Scientist: A tryptophan sits in a loop at the edge of this site on bacterial NADH-quinone oxidoreductase subunit C. What does a 75-residue minibinder need in order to fit there?

The target is: MTIALSGRKIAGKLQEQFPGSIVQSDESSLLVKSEHLLAIATFLKTTPGFDFDYLTSVTAVDYRDYFELVYHLISIEHNHSLVLKVRCHDRENPTVPSVVGVWRGADFQEREIYDLMGIKFEGHPNLKRIVLWEGFQGHPLRKEYKGIYK

The starting binder is: MREELDEAAERFRELVEEGPSVEVPEQYPLVRALIIALKEDIDEDDEEEQQELLELAVELYRLLAAHTEEYDAQQ

Folding the sequences together gives this model.
Amino acid sequence: MTIALSGRKIAGKLQEQFPGSIVQSDESSLLVKSEHLLAIATFLKTTPGFDFDYLTSVTAVDYRDYFELVYHLISIEHNHSLVLKVRCHDRENPTVPSVVGVWRGADFQEREIYDLMGIKFEGHPNLKRIVLWEGFQGHPLRKEYKGIYK
Amino acid sequence: MREELDEAAERFRELVEEGPSVEVPEQYPLVRALIIALKEDIDEDDEEEQQELLELAVELYRLLAAHTEEYDAQQ
């Protein structure tokens, strides 16, 4: 059973290392600015005592005013978990940094989000559709999507 | 392989229906892996099977996203 770490406690450490990077924090999660995501991800993975070495999943949610990406992180050694979030407010050309360089398990998950939601991951080595076919028009999981799946 | 996907999808739906849980995003990777493997195995010219897989993939990701949204709201 994984022990969920408090986002507020982790935020305290991150504010020391990355001033101004924290948007919100609570007992269950931590929301950071997207421009700090890659540095924060690297810190969480490599810093002794944190050692978040496993990305369980990344999920995109369309809140209409913005997209939110939710990263579920686990430290296998410490048996603890953290929910890390970023928001993307640009609906026309939504882009966030890729974390493939931090967790290789992000590769197909970022492609899935790109495919279904239309969010680009800057620095992803092979960002292309993985579920939908190449000629498919649009991104069916966006809330404004009105097309037919053909 | 399709039977394995259908079983994993049903377990995933049941897990989502139980309410907000970290188990949902923990179990979705198995579903994703099966969808990707089956997509690679399906004949490109089999439009019906391609469409059925697409509809399942969209359904399951929508469940994942809705669950994530509900979990957020409870924070």

Colleague: That tryptophan is the target's W133, and the site stretches from its loop across a helix bearing E112 to a group of strands. The binder faces it with its second and third helices. All the structures and outcomes we discuss are model predictions, untested by experiment.

Scientist: Take K39→M + T68→V + D72→A in the binder. K39 rests on the target's V131 and L132, and T68 on its T59, V61 and V70. D72 hydrogen-bonds to its Y63 and pairs with K85, close to the like-charged E68.

Colleague: By the model, this candidate is about as likely to bind, so the start remains the parent sequence, the best so far. M39 meets the target's V131 and W133, V68 reaches its H72, and A72's backbone hydrogen-bonds to its S28. The lost salt bridge seems dispensable, or compensated.

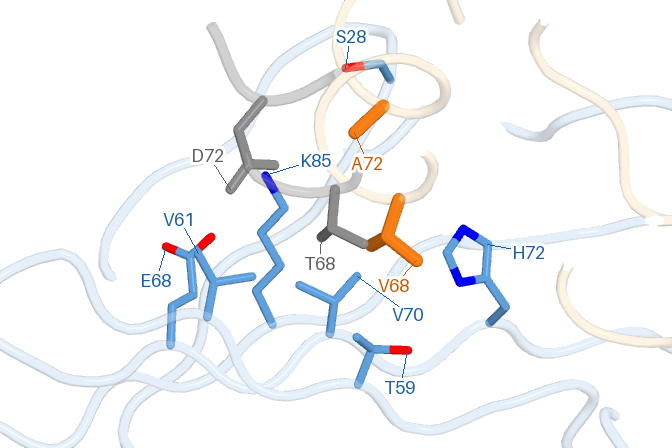
Binder T68→V + D72→A near the target's T59, V70, H72 and K85, with old side chains gray, new ones orange and target residues blue. Here and below, any dashes link polar atoms that lie close in one sampled model; the description keeps to bonds found in a majority of the models.

Scientist: What about K39→R alone, at that contact with the target's V131 and L132?

Colleague: The model finds it more likely to bind, and it becomes the parent sequence. R39 hydrogen-bonds to the backbone of both residues. Arginine's guanidinium group can donate in several directions, which probably suits the loop's carbonyls.

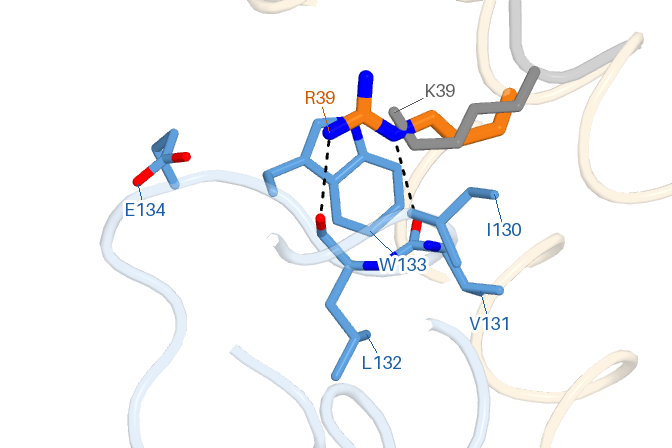
Binder K39→R beside the target's V131 and L132.

Scientist: And E26→Q + R39→Y + Q75→L? E26 touches the target's T56, R39 holds that loop backbone, and Q75 lies against the target's S28.

Colleague: Binding is far less likely, by the model, which cannot place the binder reliably. Losing arginine's hydrogen bonds is a plausible cause, though the other replacements may contribute.

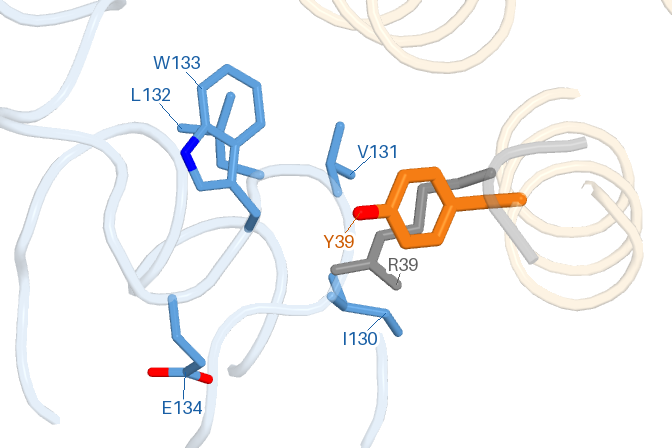
Binder R39→Y by the target's loop from I130 to E134.

Scientist: How does Q50→I fare? The glutamine lies against the target's W133.

Colleague: That alone makes binding far less likely in the model, and no dependable arrangement emerges. Perhaps this edge needs a polar side chain, or the branched isoleucine sits poorly in the helix; the contacts don't settle it.

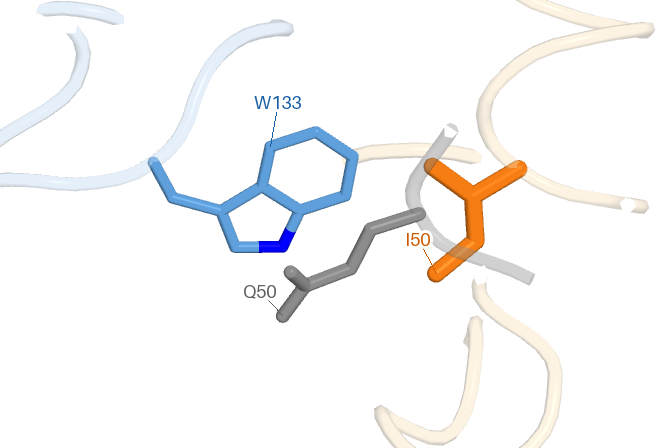
Binder Q50→I near the target's W133, with the variant laid onto the parent's pose.

Scientist: Consider L54→M + R62→I + E69→D. L54 nestles among the target's L132, F136 and Y149. R62 touches its L141 and hydrogen-bonds to P140's backbone, while E69 meets its V61 and Y63.

Colleague: The candidate is much less likely to bind, by the model, and its position is uncertain. Isoleucine cannot make arginine's hydrogen bond and aspartate shortens the reach, but no single replacement can be blamed.

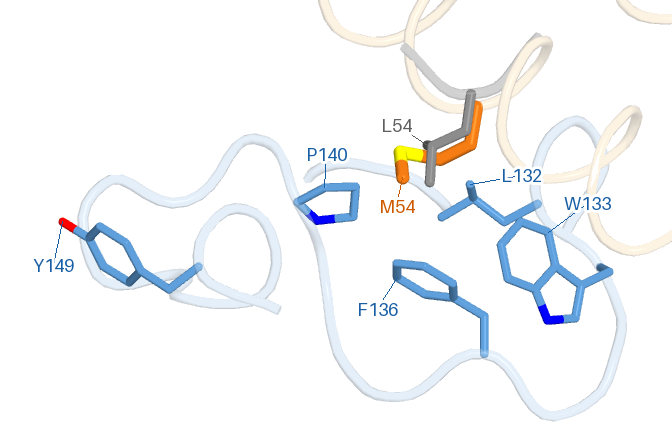
Binder L54→M among the target's L132, F136 and Y149.

Scientist: A65 only grazes the target's T59, A60 and V61. What does A65→L do?

Colleague: It leaves the binder less likely to bind, by the model. Leucine adds only a faint touch on the target's M117, while the binder's Y61 loses its hydrogen bond to A60's backbone, and its P25 and E26 lose their contacts. The extra bulk probably nudges the binder off the strands.

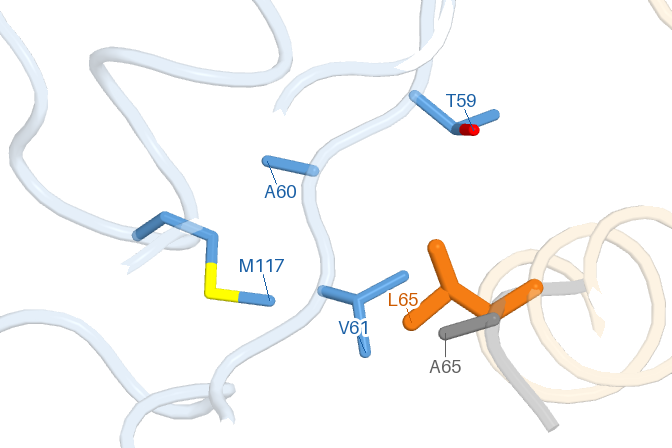
Binder A65→L facing the target's T59, A60, V61 and M117.

Scientist: Now R32→Q + R39→Y + Y61→M. R32 touches the target's Q109 and forms a salt bridge with E112, and R39 holds the loop. Y61 lies against the target's T59, E112, L116 and L141, hydrogen-bonding to A60's backbone.

Colleague: The model rates this less likely to bind and gives no trustworthy placement. The salt bridge and the backbone hydrogen bonds lose their donors together, so their separate worth is unclear.

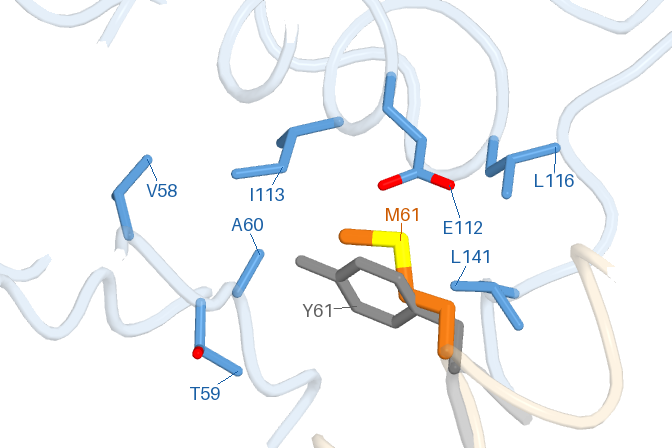
Binder Y61→M amid the target's T59, A60, E112, L116 and L141.

Scientist: What happens with P25→F + P29→H + Q50→R? P25 touches the target's H72, P29 hardly reaches its T56, and Q50 lies on its W133.

Colleague: This is far more likely to bind, by the model, and becomes the parent sequence. F25 keeps the contact with the target's H72, which the binder's Y71 now joins. H29 hydrogen-bonds to the target's T56 backbone, and R50 lies on W133. Removing prolines may steady the helix, and arginine suits an aromatic face, but the credit belongs to the set.

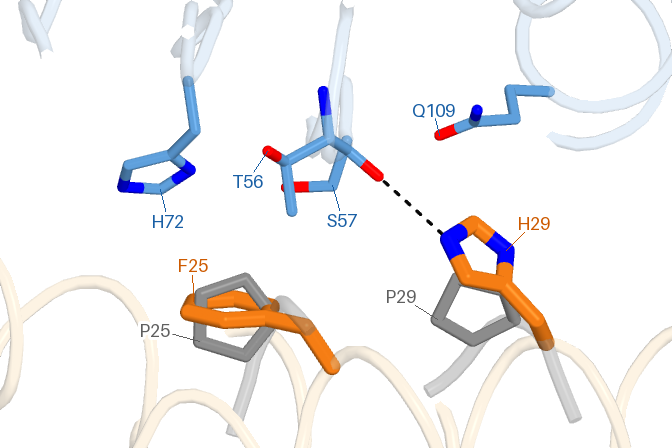
Binder P25→F + P29→H near the target's T56, S57 and H72.

Scientist: And R39→Q + Y61→R + A65→T? R39 now touches the target's I130 and V131 and bonds to L132's backbone. Y61 still bonds to the target's A60, and A65 skims that strand.

Colleague: Predicted binding becomes far less likely. R61 gains a salt bridge with the target's E112 and a hydrogen bond to its V58 backbone, and T65 touches its V61, but Q39 scarcely reaches the loop. The new charge pair apparently cannot offset the other changes.

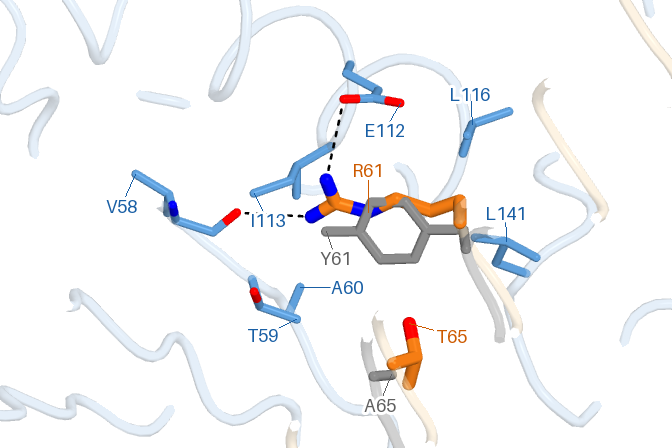
Binder Y61→R + A65→T near the target's V58, T59, A60 and E112.

Scientist: Take L54→D + A57→D + R62→S. L54 sits among the target's L132, F136, P140 and Y149; A57 brushes its V131, and R62 its P140 and L141.

Colleague: By the model, the candidate is much less likely to bind, with no settled position. Burying carboxylates against a hydrophobic patch, near the target's acidic E112, is probably costly.

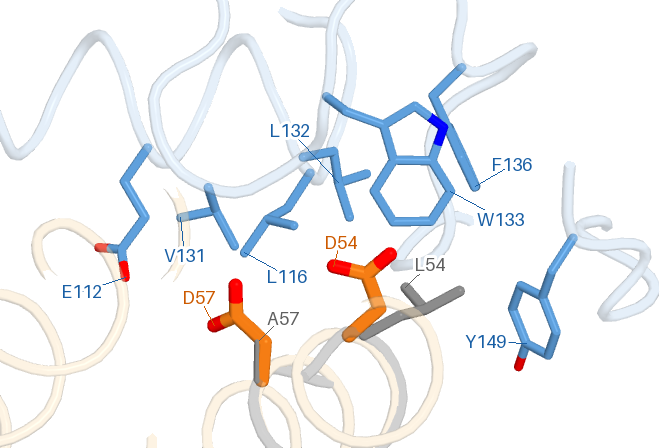
Binder L54→D + A57→D near the target's E112, V131, L132 and F136, with the variant laid onto the parent's pose.

Scientist: At those same contacts, what about L54→W + A57→W + R62→D?

Colleague: The model makes this far less likely to bind too. W54 reaches the target's W133 but leaves F136 and P140, W57 hydrogen-bonds to its E112, and D62 touches its L141. The binder's R32, I35 and I36 all lose contacts, suggesting that the large rings displace the second helix.

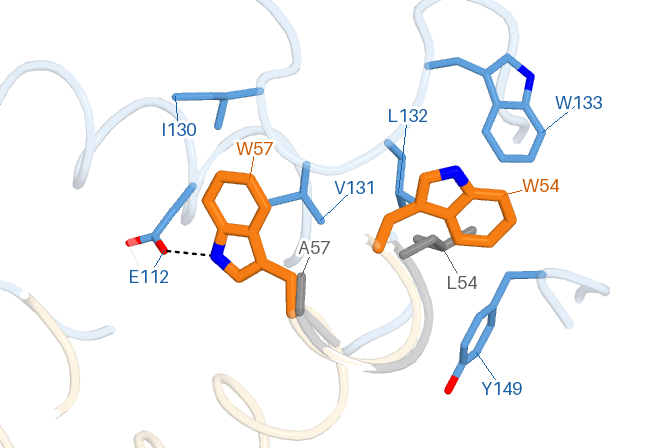
Binder L54→W + A57→W near the target's E112, V131, L132 and W133, with the old binder laid onto the new pose.

Scientist: Suppose F25→W + L54→F + R62→Y. F25 rests on the target's H72, L54 in its hydrophobic patch, and R62 just at its P140 and L141.

Colleague: Binding is far less likely, according to the model. W25 hydrogen-bonds to the target's S57, F54 adds its W133, and Y62 finds no lasting partner. The rings may be too bulky, but the contacts don't explain so large a drop.

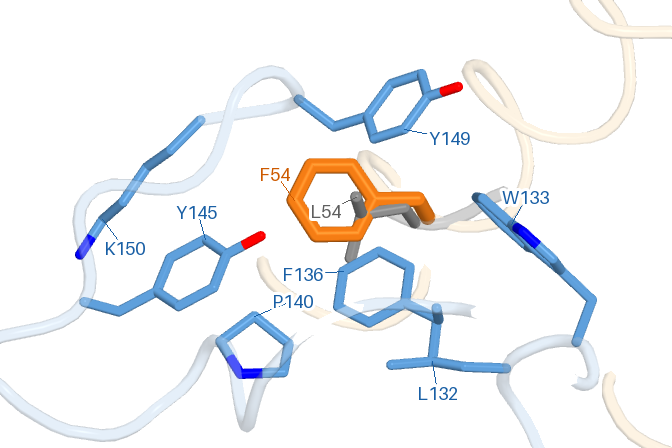
Binder L54→F among the target's L132, W133, F136, P140 and Y149.

Scientist: How about R39→D + Y61→S + E69→F? R39 holds the loop, Y61 spans the target's T59 to L141, and E69 touches its V61 and Y63.

Colleague: This candidate is much less likely to bind, by the model, which finds no convincing way to seat it. Aspartate cannot donate to backbone carbonyls, and serine probably leaves a gap where the ring was.

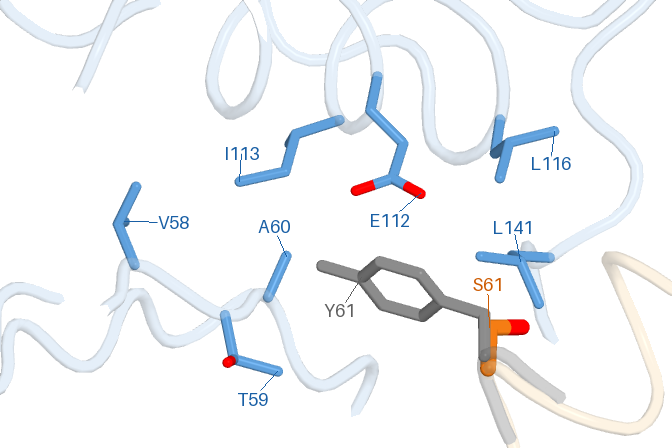
Binder Y61→S near the target's T59, A60, E112 and L141, with the variant laid onto the parent's pose.

Scientist: And R50→H + L54→A + D72→V? R50 lies on the target's W133, L54 occupies the patch, and D72 now hydrogen-bonds to the target's H72.

Colleague: The predicted likelihood of binding hardly moves, so the parent sequence stays. H50 keeps W133, A54 only skims the patch, and V72 meets the target's V70. Either position 54 tolerates a small side chain or the other replacements compensate.

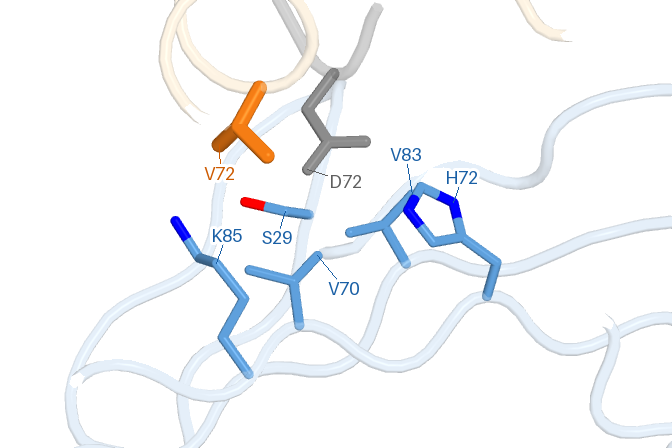
Binder D72→V near the target's V70, H72 and V83.

Scientist: What of Q51→Y + L54→M + D72→I? Q51 touches the target's Y149, L54 its L132, F136, P140 and Y149, and D72 its H72.

Colleague: It is more likely to bind, by the model, and takes over as the parent sequence. Y51 settles against the target's W133, M54 keeps L132, F136 and P140, and I72 covers V70 and V83. Better hydrophobic matching is a plausible reason. M54 also appeared in a candidate that fared poorly, so its effect cannot be separated from its companions'.

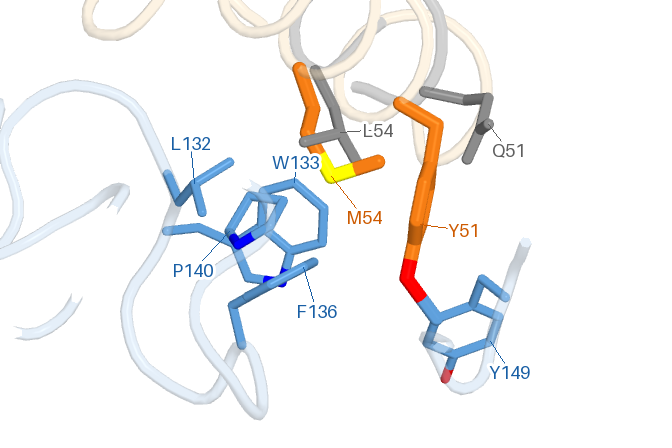
Binder Q51→Y + L54→M near the target's L132, W133, F136 and P140.

Scientist: Y28 leans on the target's E112 and hydrogen-bonds to it. What does Y28→M give?

Colleague: A candidate less likely to bind, by the model. M28 makes only glancing contact with E112, which suggests that tyrosine's hydroxyl, supported by its ring, matters to that carboxylate.

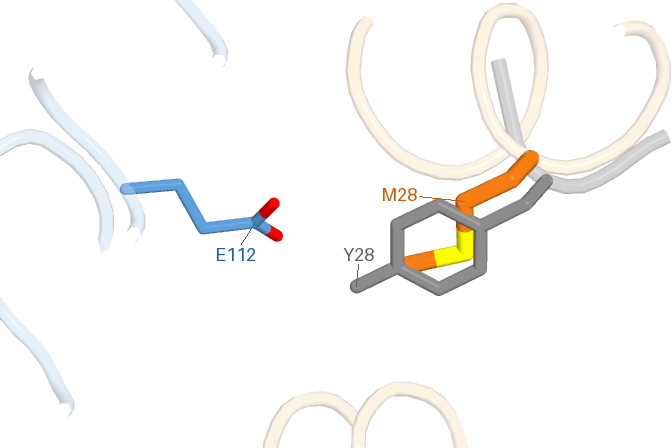
Binder Y28→M beside the target's E112.

Scientist: Consider F25→L + M54→L + L64→V. F25 now covers the target's T56, S57 and H72, M54 sits in the patch, and L64 touches its T59.

Colleague: The model judges binding far less likely. L54 keeps methionine's partners, but L25 loses the target's S57 and V64 hardly reaches its T59. Thinner coverage of the strands may be responsible.

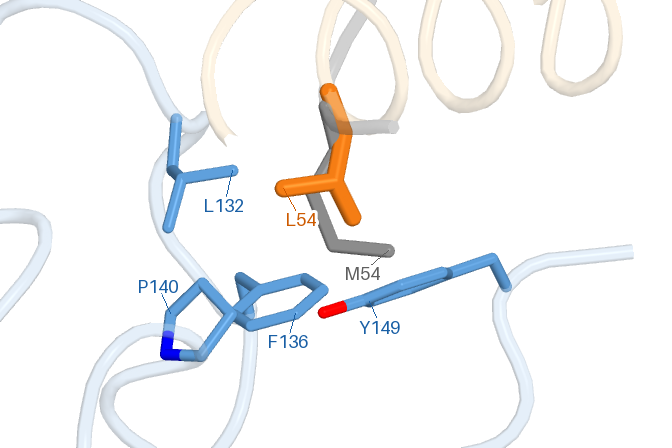
Binder M54→L among the target's L132, F136 and P140.

Scientist: And R50→Y + Y51→L + I72→Y? R50 and Y51 both touch the target's W133, and I72 its V70 and V83.

Colleague: That is much less likely to bind, by the model. Y50 and L51 retain W133, and Y72 adds the target's K85 and a hydrogen bond to its H72. However, the binder's Y71 leaves that histidine and its F25 slips off T56 and S57, perhaps through crowding.

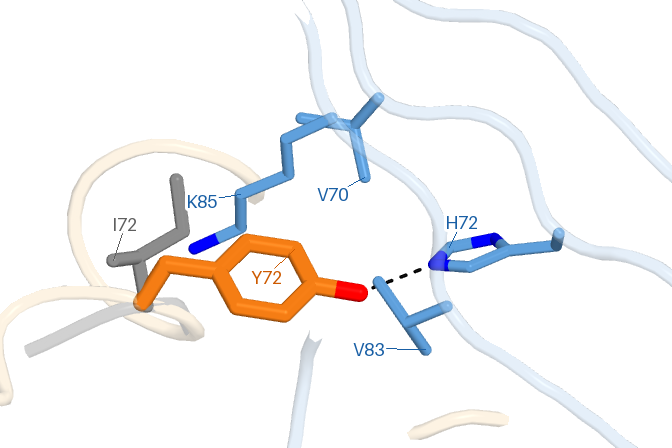
Binder I72→Y near the target's V70, H72, V83 and K85, with the old binder laid onto the new pose.

Scientist: Which design comes out best overall?

Colleague: The one carrying P25→F + P29→H + K39→R + Q50→R + Q51→Y + L54→M + D72→I. The model is confident in its interface and finds it far more likely to bind than the start.

Its sequence is: MREELDEAAERFRELVEEGPSVEVFEQYHLVRALIIALREDIDEDDEEERYELMELAVELYRLLAAHTEEYIAQQ

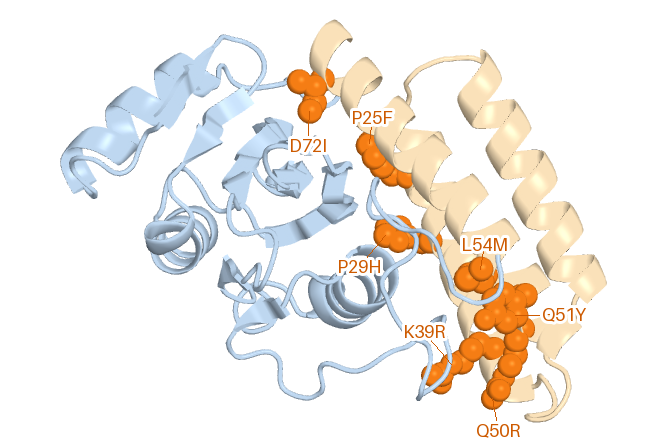
The final complex, with the target pale blue, the binder pale orange and side chains that differ from the start as orange spheres.

Scientist: So what does this target want from a binder?

Colleague: The predictions favor well-placed hydrogen-bond donors around a hydrophobic center. Single replacements give the clearest evidence: arginine at binder position 39 for the target's loop backbone, tyrosine at 28 for its E112, and a small residue at 65. At 50, beside W133, glutamine, arginine and histidine appear acceptable, whereas isoleucine is strongly disfavored.

Combined replacements give less certain support to the binder's F25 and H29 on the strands, Y51 against the target's W133, and a medium aliphatic side chain at 72 over its V70 and V83. Binder position 54 accepts leucine or methionine, and even alanine in one combination. The binder's R32, paired with E112, and its central Y61 look worth keeping, as does L64.

The predictions discourage acids or large rings at binder positions 54 and 57, and extra bulk at 65 or possibly 72. Here, new contacts often come at the expense of existing ones, so each side chain has to fit without displacing its neighbors.